# Side-chain replacements in a nanobody directed at a Burkholderiales protein

The target was a Burkholderiales protein annotated as "Pathogenicity locus", and the sequence used may be a single domain of it.

Target sequence: MFSQKSPTTSSSEYTAAIEDLQRIPGVGPSIAQDLYEQGWRRVDELKGVDPQALYQRQCELQGGHVDRCRLYVARCAVYFAESPHPDPEKLKWWNWKHGH

The site comprised helical target residues, including E37, Q38, A53, Q56, R57, E60 and E82, together with loop residues at G39–R41 and K47–D50. The binder was a 120-residue nanobody, whose three variable loops are called CDR1, CDR2 and CDR3. Both chains are numbered sequentially, without an antibody numbering scheme.

Starting nanobody: QVQLQESGGGLVQPGGSLRLSCAASGLTFSRYYASWYRQAPGKERELVATTLLSEGSTQYADSVKGRFTISRDNAKNTVSLQMNSLKPEDTAVYYCNLLSLYRSEPGNYWGQGTQVTVSS

The two are predicted to dock like this:
């Protein structure tokens, strides 16, 4: 089973990161915690990230398969991070099933 | 071109220690998750330890927690695994893995593996 060593981050820094990551469409507390555990702290850090690689990293950390909808959320997340004025239709994570 | 060079494997008695090292070239090392995996005969490869992108953060398999320590040196492009209190069940081929999540430099690179054998 995979375990995590605690970072040196304070409680207030943790809370701020989780709140920021939850700004991503389709990202609630559970997915925000997953992103935090991968090392992400702010939405803008996802700029330039390959969503397929982000999904695969989560699979590796969990030691198994993760639902494909998480890939769609990852695609939406990267789009959101890269778009100062996003198209509202592209904020619907389910529209990313085919990689738009 | 990307090259990974692993070292430090060998035969050791139970309770002993080994330090594995993986040196990388041909990439922007700081943009990679650096990890150690292992594969025992007849088993699937498993993640042993990884460095997270956030400074100071690491993750370990439960079976090695408290005994193994992963570290990275971005100036030397190396990742190391200090293995203490080794047990026979730690016997496996250990692989260095570098994974980039960035589109500008994508990659998932593996070393050739180094054998660790824990036996009397």
């Amino acid at each position: 089973m995979f375990s995590q060593k605690s970072p040196t981050t304070s409680s207030s820094e943790y809370t701020a990161a989780i709140e920021d990551l939850q700004r991503i469409p389709g990202v609630g507390p559970s997915i925000a915690q997953d992103l935090y555990e991968q090392g992400w702290r702010r939405v803008d850090e996802l700029k330039g990230v390959d969503p397929q690689a982000l999904y695969q990293r989560q699979c590796e950390l969990q030691g198994g398969h993760v639902d494909r909808c998480r890939l769609y959320v990852a695609r939406c997340a990267v789009y959101f991070a890269e778009s100062p004025h996003p198209d509202p239709e592209k904020l619907k994570w389910w529209n990313w099933k085919h990689g738009h | 071109q990307v090259q990974l060079q692993e070292s430090g494997g060998g035969l050791v008695q139970p309770g002993g220690s080994l330090r594995l090292s993986c040196a990388a070239s041909g990439l922007t090392f700081s943009r990679y998750y650096a990890s150690w995996y292992r594969q025992a005969p007849g088993k699937e490869r498993e993640l042993v330890a990884t460095t997270l992108l956030s400074e100071g953060s690491t993750q370990y398999a439960d079976s090695v927690k408290g005994r193994f320590t992963i570290s990275r040196d971005n100036a030397k492009n190396t990742v190391s695994l200090q293995m203490n209190s080794l047990k026979p069940e730690d016997t496996a081929v250990y692989y260095c893995n570098l994974l980039s999540l960035y589109r500008s430099e994508p990659g998932n690179y593996w070393g050739q593996g180094t054998q660790v054998t824990v036996s009397s």

At each step a script made one or more replacements in the best design so far, the incumbent, which gave way only to a variant predicted to be better. All structures and outcomes were computed rather than measured, and real binding may differ.

## Step 1. R103D

The predicted effect on affinity of R103D, in CDR3, was severely detrimental. The arginine had formed a salt bridge with target E82, lain against G48 and D50, and hydrogen-bonded to the backbone of G48 and V49. With aspartate, no reliable bound arrangement emerged. A negative charge facing these acidic residues probably turned attraction into repulsion.

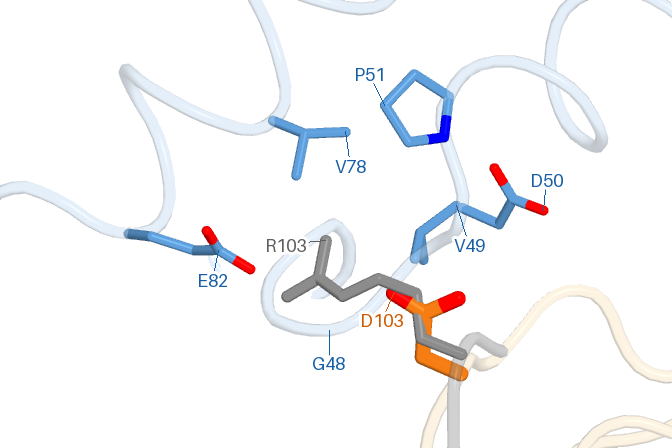
R103D near target G48, D50 and E82, with the old side chain in gray, the new one in orange and target residues in blue. In every panel, a dashed line is a polar contact in that particular model; a bond that most other predictions lack is treated as absent in the text.

## Step 2. T50A, Q59E and S100N

When T50A and Q59E in CDR2 were combined with S100N in CDR3, predicted binding fell steeply. T50 had hydrogen-bonded to target R57, Q59 had contacted target F2 and the E37 backbone, and S100 had only grazed target A53. The variant could not be placed with confidence. Losing the threonine hydroxyl or bringing a carboxylate near E37 might have been responsible, but the replacements could not be separated.

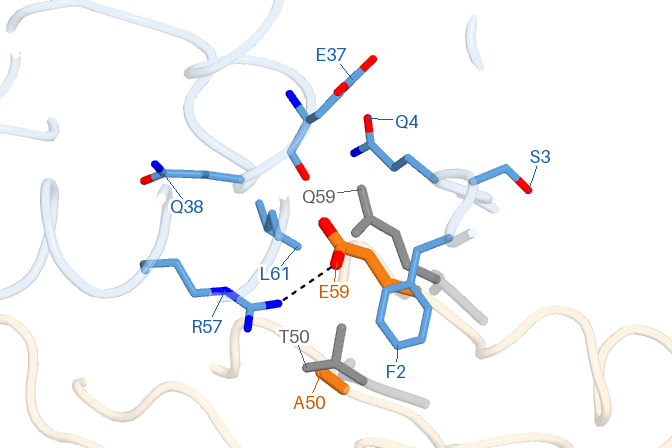
Q59E and T50A with target F2, E37, Q38 and R57.

## Step 3. Y102W

With Y102W in CDR3, the target was predicted to be engaged better than by the incumbent. Tyrosine had rested on target V49, whereas tryptophan covered G48 as well, suggesting that the broader ring suited this loop. The gain came although binder Q59 and R103 lost hydrogen bonds to the backbone of target E37 and V49, respectively. W102 was carried forward.

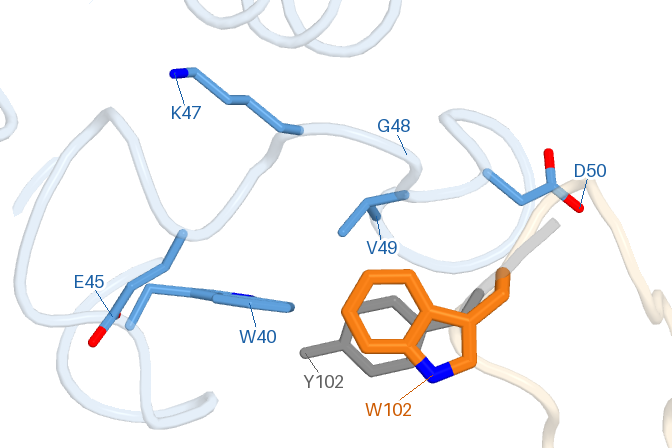
Y102W beside target W40, G48 and V49.

## Step 4. L53Y, T58A and L99F

L53Y and T58A in CDR2, with L99F in CDR3, yielded a binder expected to grip the target far more firmly. Leucine 53 had touched target W40, while tyrosine also reached G39 and E45 and made a backbone hydrogen bond with Q38. Position 99 moved from target R57 to A53, and position 58 gave up a marginal contact with target K5. Binder S54 and Q59 also gained hydrogen bonds to the target backbone. The aromatic rings may have filled the interface better, though no single replacement could be credited. All three were retained.

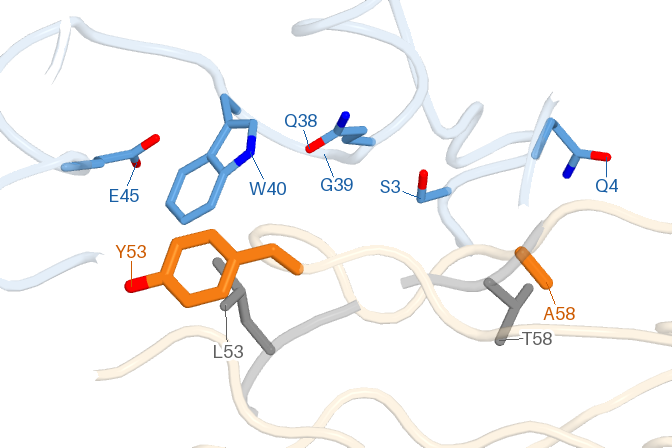
L53Y and T58A with target Q38, G39, W40 and E45.

## Step 5. W102F

The expected effect of the CDR3 replacement W102F on affinity was detrimental. In the incumbent, tryptophan now reached target W40 in addition to G48 and V49. Phenylalanine kept G48 and V49 but lost W40, and CDR2 lost contacts with target Q38 and R57. The smaller ring was apparently too short to span the surface.

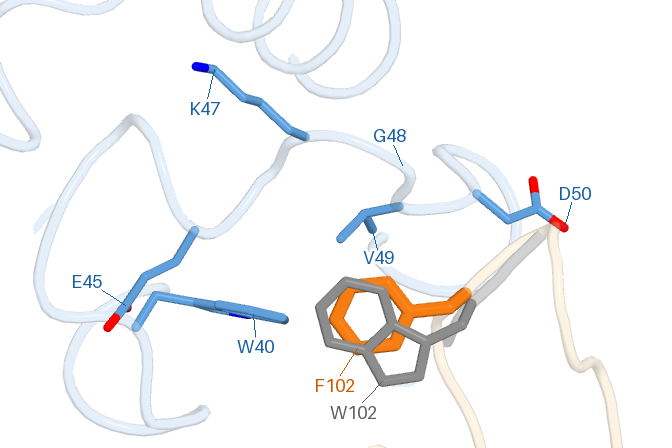
W102F next to target W40, G48 and V49.

## Step 6. L101V

With L101V in CDR3, predicted binding went up. Leucine had sat against target W40, A53 and L54. Valine exchanged L54 for V49 and preserved the backbone hydrogen bond with target D50. Binder Y33 gained packing on target Q38, and F99 on Q56, although CDR2 lost some backbone hydrogen bonds. The shorter side chain may have let the loop settle more snugly, and this variant became the incumbent.

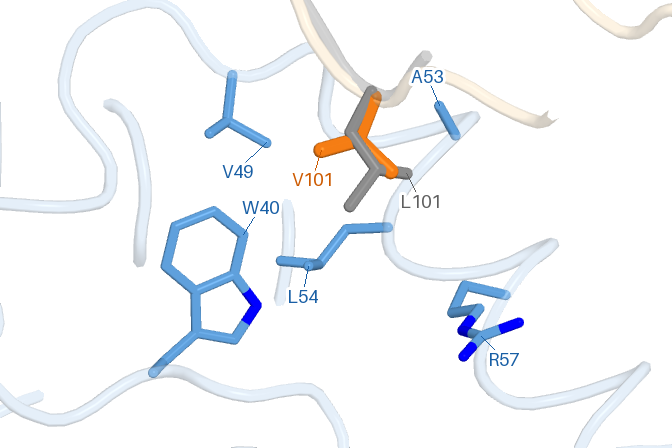
L101V among target W40, V49, A53 and L54.

## Step 7. W102M

With W102M in CDR3, the target was engaged less well in the prediction than by the incumbent. Methionine still met target G48 and V49, but the contact with W40 disappeared. A flexible hydrophobic chain seemed a poor substitute for a broad, rigid ring.

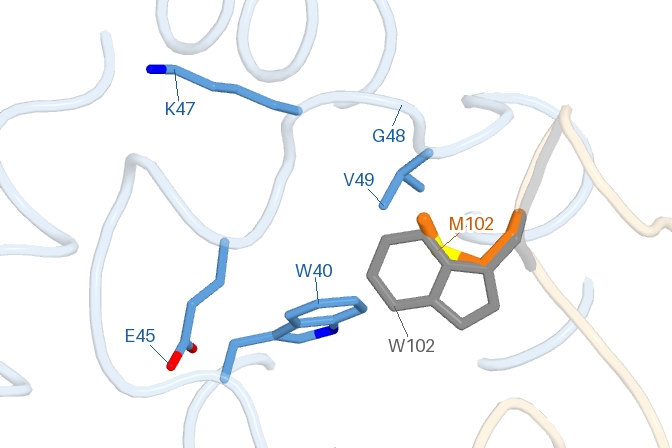
W102M alongside target W40, G48 and V49.

## Step 8. Y33N

Y33N, in CDR1, gave a binder predicted to hold the target much less firmly. Tyrosine had hydrogen-bonded to the backbone of target Q38 while lying against Q38 and R57. Asparagine retained only the R57 contact, presumably because it was too short to carry its polar group to Q38.

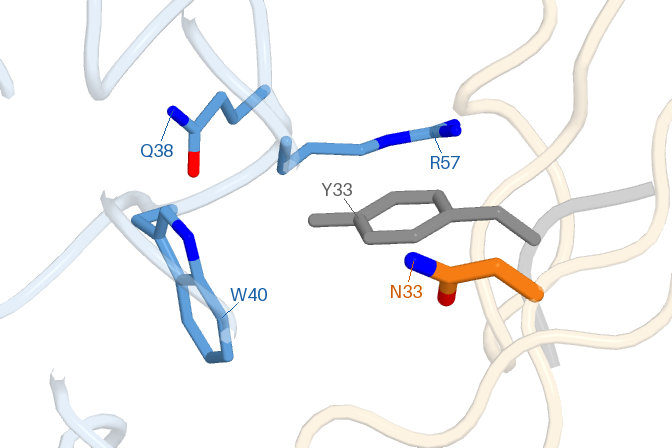
Y33N with target Q38, W40 and R57.

## Step 9. Y33D, S100I and V101I

The joint effect of Y33D in CDR1 and of S100I and V101I in CDR3 on predicted affinity was strongly detrimental. No dependable complex was obtained. Y33 had engaged target Q38 and R57, S100 had skimmed A53, and V101 had nestled among W40, V49 and A53. Step 8 made the loss of tyrosine a plausible cause, but crowding by either isoleucine could have contributed.

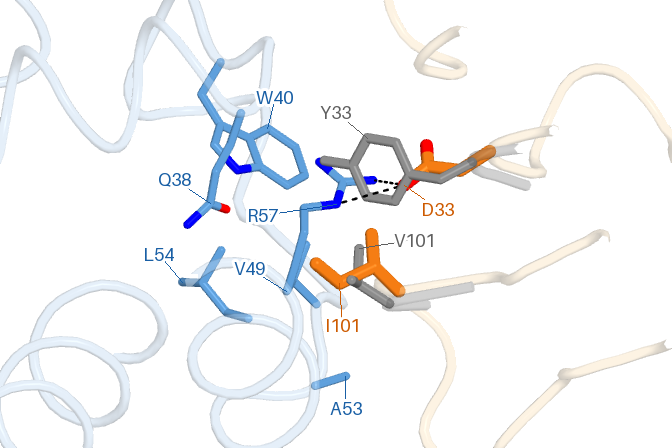
V101I and Y33D with target Q38, W40, V49, A53 and R57.

## Step 10. W102I

Modelled binding went down with the CDR3 replacement W102I. Isoleucine lost target W40 and merely brushed G48, V49 and D50, so its compact, branched shape appeared unable to cover the loop. The interface also shifted elsewhere, with binder Y33 changing hydrogen-bond partners and F99 leaving target R57.

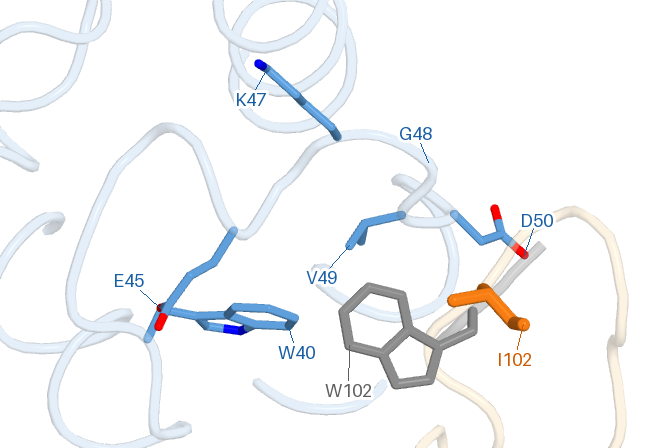
W102I near target W40, G48, V49 and D50.

## Step 11. Y53L, F99L and W102Y

With Y53L in CDR2 and F99L and W102Y in CDR3, all returns to starting residues, the target was predicted to be engaged far worse than by the incumbent. Leucine 53 packed against target W40, which tyrosine by then hardly touched. However, position 99 lost target A53 and Q56, keeping R57, and position 102 lost W40 and G48, keeping V49. Reduced coverage by CDR3 was a likely explanation, consistent with step 3, though the share of each replacement remained unknown.

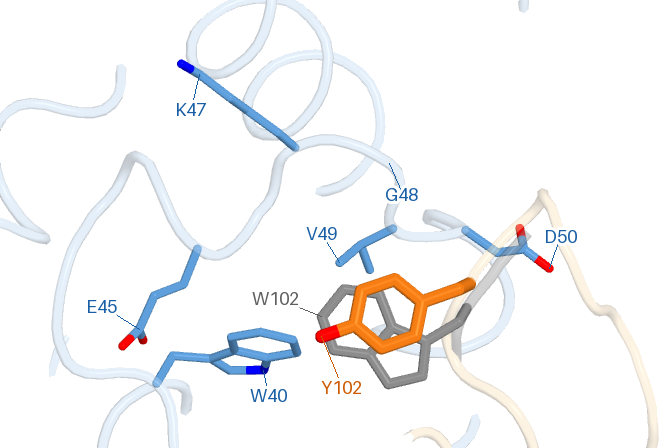
W102Y beside target W40, G48 and V49.

## Step 12. F99W

F99W, in CDR3, produced a binder whose computed grip was much weaker. Phenylalanine had lain across target A53, Q56 and R57. Tryptophan kept Q56 and R57 but traded A53 for E60, and binder R103 lost its hydrogen bond to the target V49 backbone. The larger ring may have been too bulky to sit in the same place on this helix, and new contacts with the target's N-terminus did not compensate.

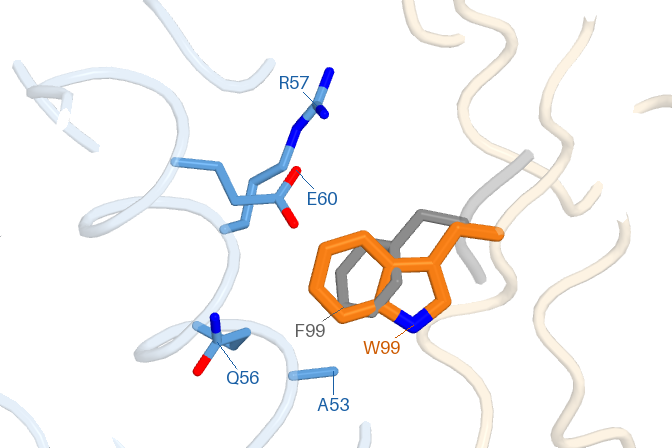
F99W against target A53, Q56, R57 and E60.

## Step 13. T50L

The predicted effect of T50L, in CDR2, on affinity was highly detrimental. Threonine's hydrogen bond to target R57 gave way to leucine packing on target F2, and binder L52 lost contact with target Q38. Neither leucine nor the alanine of step 2 can hydrogen-bond through its side chain, which suggested that a small polar partner for R57 mattered here.

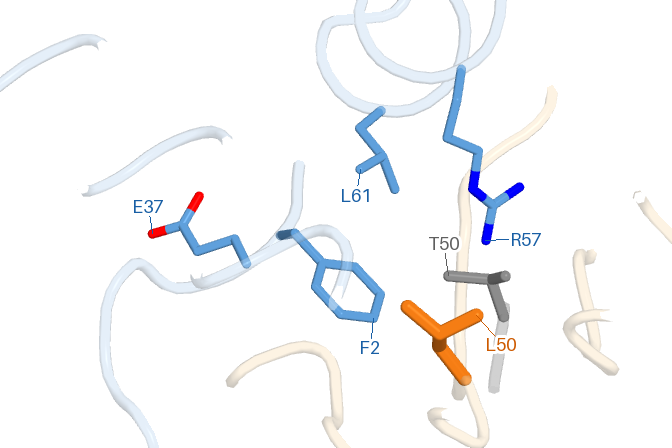
T50L with target F2, E37, R57 and L61.

## Step 14. Y33Q

With Y33Q in CDR1, expected binding declined. Glutamine preserved the hydrogen bond to the target Q38 backbone and added one to R57, but no longer packed against Q38. Binder S35 gained a hydrogen bond to target R57, while Y37 lost its own to E60. Glutamine's greater reach may explain why it fared better than asparagine, yet polar contacts apparently could not replace the ring.

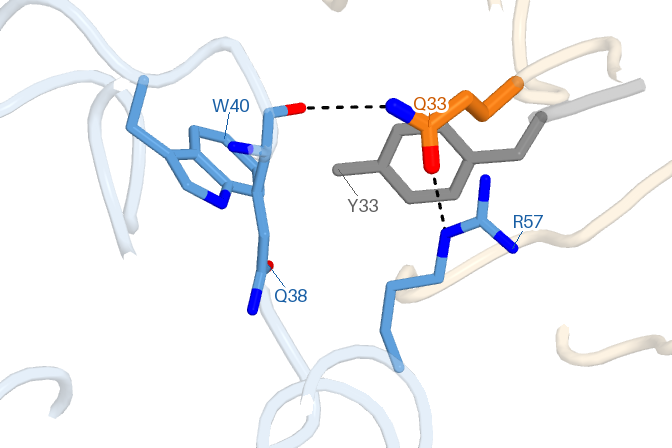
Y33Q near target Q38, W40 and R57.

## Step 15. G56Y

With G56Y in CDR2, the target was predicted to be engaged about as well as by the incumbent. Glycine had been in glancing contact with target P7, and tyrosine only skirted S6 and P7. The ring seemed to find nothing to pack against at this edge, and glycine was kept.

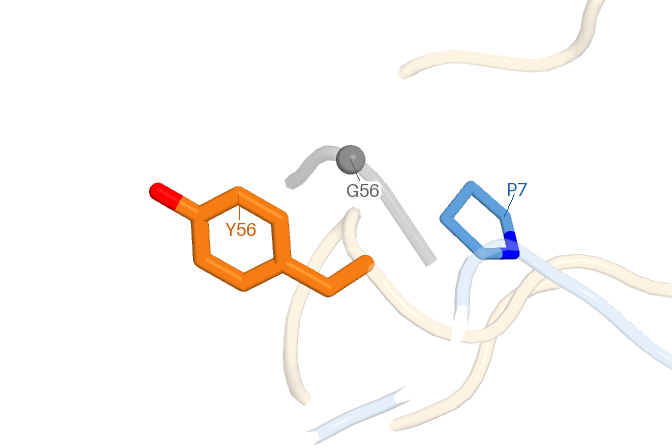
G56Y beside target P7.

## Step 16. N108S

N108S, in CDR3, yielded a binder expected to grip less firmly. Asparagine had only lightly touched target Q56, and serine made no persistent contact. Binder L52 lost target Q38 and Q59 lost the E37 backbone, while Y33 and Y37 gained contacts. The small local change did not explain the outcome, and an indirect effect on loop shape was possible.

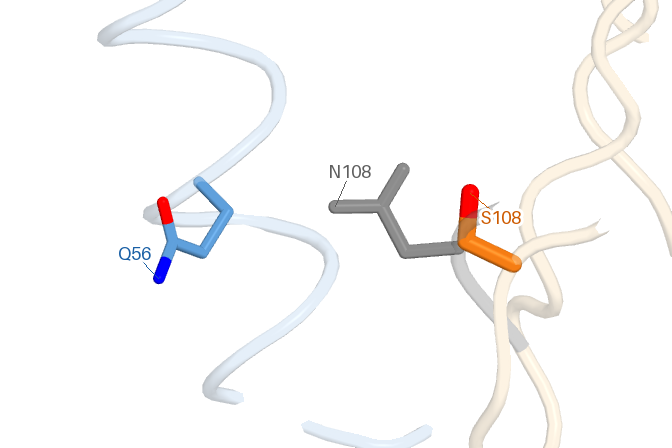
N108S near target Q56.

## Step 17. Y33W

The computed effect of the CDR1 replacement Y33W on affinity was detrimental. Tryptophan packed against target Q38 and R57 and additionally reached W40, but lost the hydrogen bond to the Q38 backbone. Glutamine had kept that bond without the Q38 packing, so tyrosine was probably favored because it supplied both.

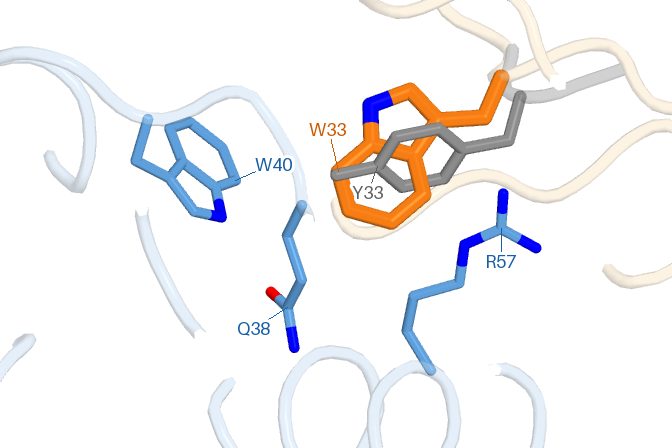
Y33W with target Q38, W40 and R57.

## Step 18. Y53F

With Y53F in CDR2, predicted binding rose, and the replacement was kept. Both rings made only faint contact with target W40, but the backbone of binder T51 regained a hydrogen bond to target R57. Removing the hydroxyl may have allowed CDR2 to shift slightly, although the contacts at position 53 itself did not account for the gain.

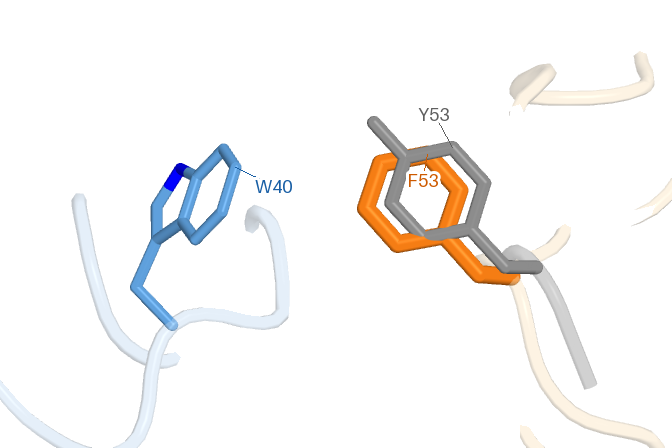
Y53F next to target W40.

## The resulting design and what the target favors

The best design came from step 18 and differed from the start by L53F, T58A, L99F, L101V and Y102W. It was predicted to bind far better than the starting nanobody, with a confidently modelled interface.

Final nanobody: QVQLQESGGGLVQPGGSLRLSCAASGLTFSRYYASWYRQAPGKERELVATTLFSEGSAQYADSVKGRFTISRDNAKNTVSLQMNSLKPEDTAVYYCNLFSVWRSEPGNYWGQGTQVTVSS

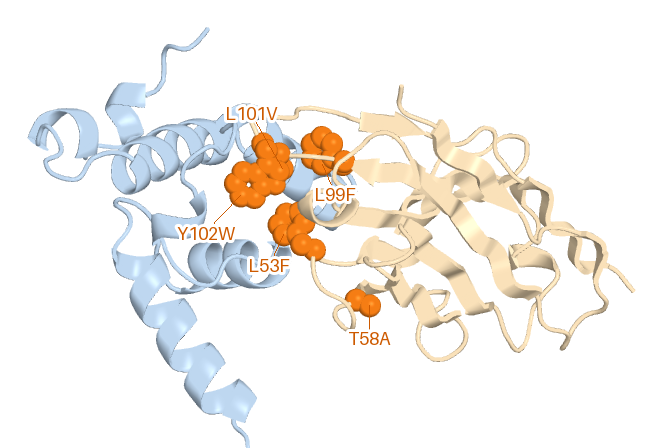
The whole final complex, with the target in pale blue, the binder in pale orange and side chains that differ from the start as orange spheres.

The predictions favored a CDR3 that followed the target's G48–D50 loop through backbone hydrogen bonds and closely fitted side chains. At binder position 103 they favored arginine, paired with target E82. At 102 they favored tryptophan, spanning target W40, G48 and V49, over every smaller residue tried. Compact valine was preferred to leucine at 101, and phenylalanine to tryptophan at 99, across target A53, Q56 and R57.

Around target Q38 and R57, the predictions favored tyrosine at binder position 33, offering both a ring and a hydrogen bond, and a small hydroxyl-bearing threonine at 50. Binder Y37 and Q59 added hydrogen bonds to target E60 and the E37 backbone, though neither was tested alone. At the margins, phenylalanine was preferred to tyrosine at 53 and asparagine to serine at 108, while a ring at 56 brought no benefit.

The changes most clearly to avoid, according to the predictions, were a negative charge at binder position 103, a short side chain at 33, a larger nonpolar one at 50 and an oversized ring at 99.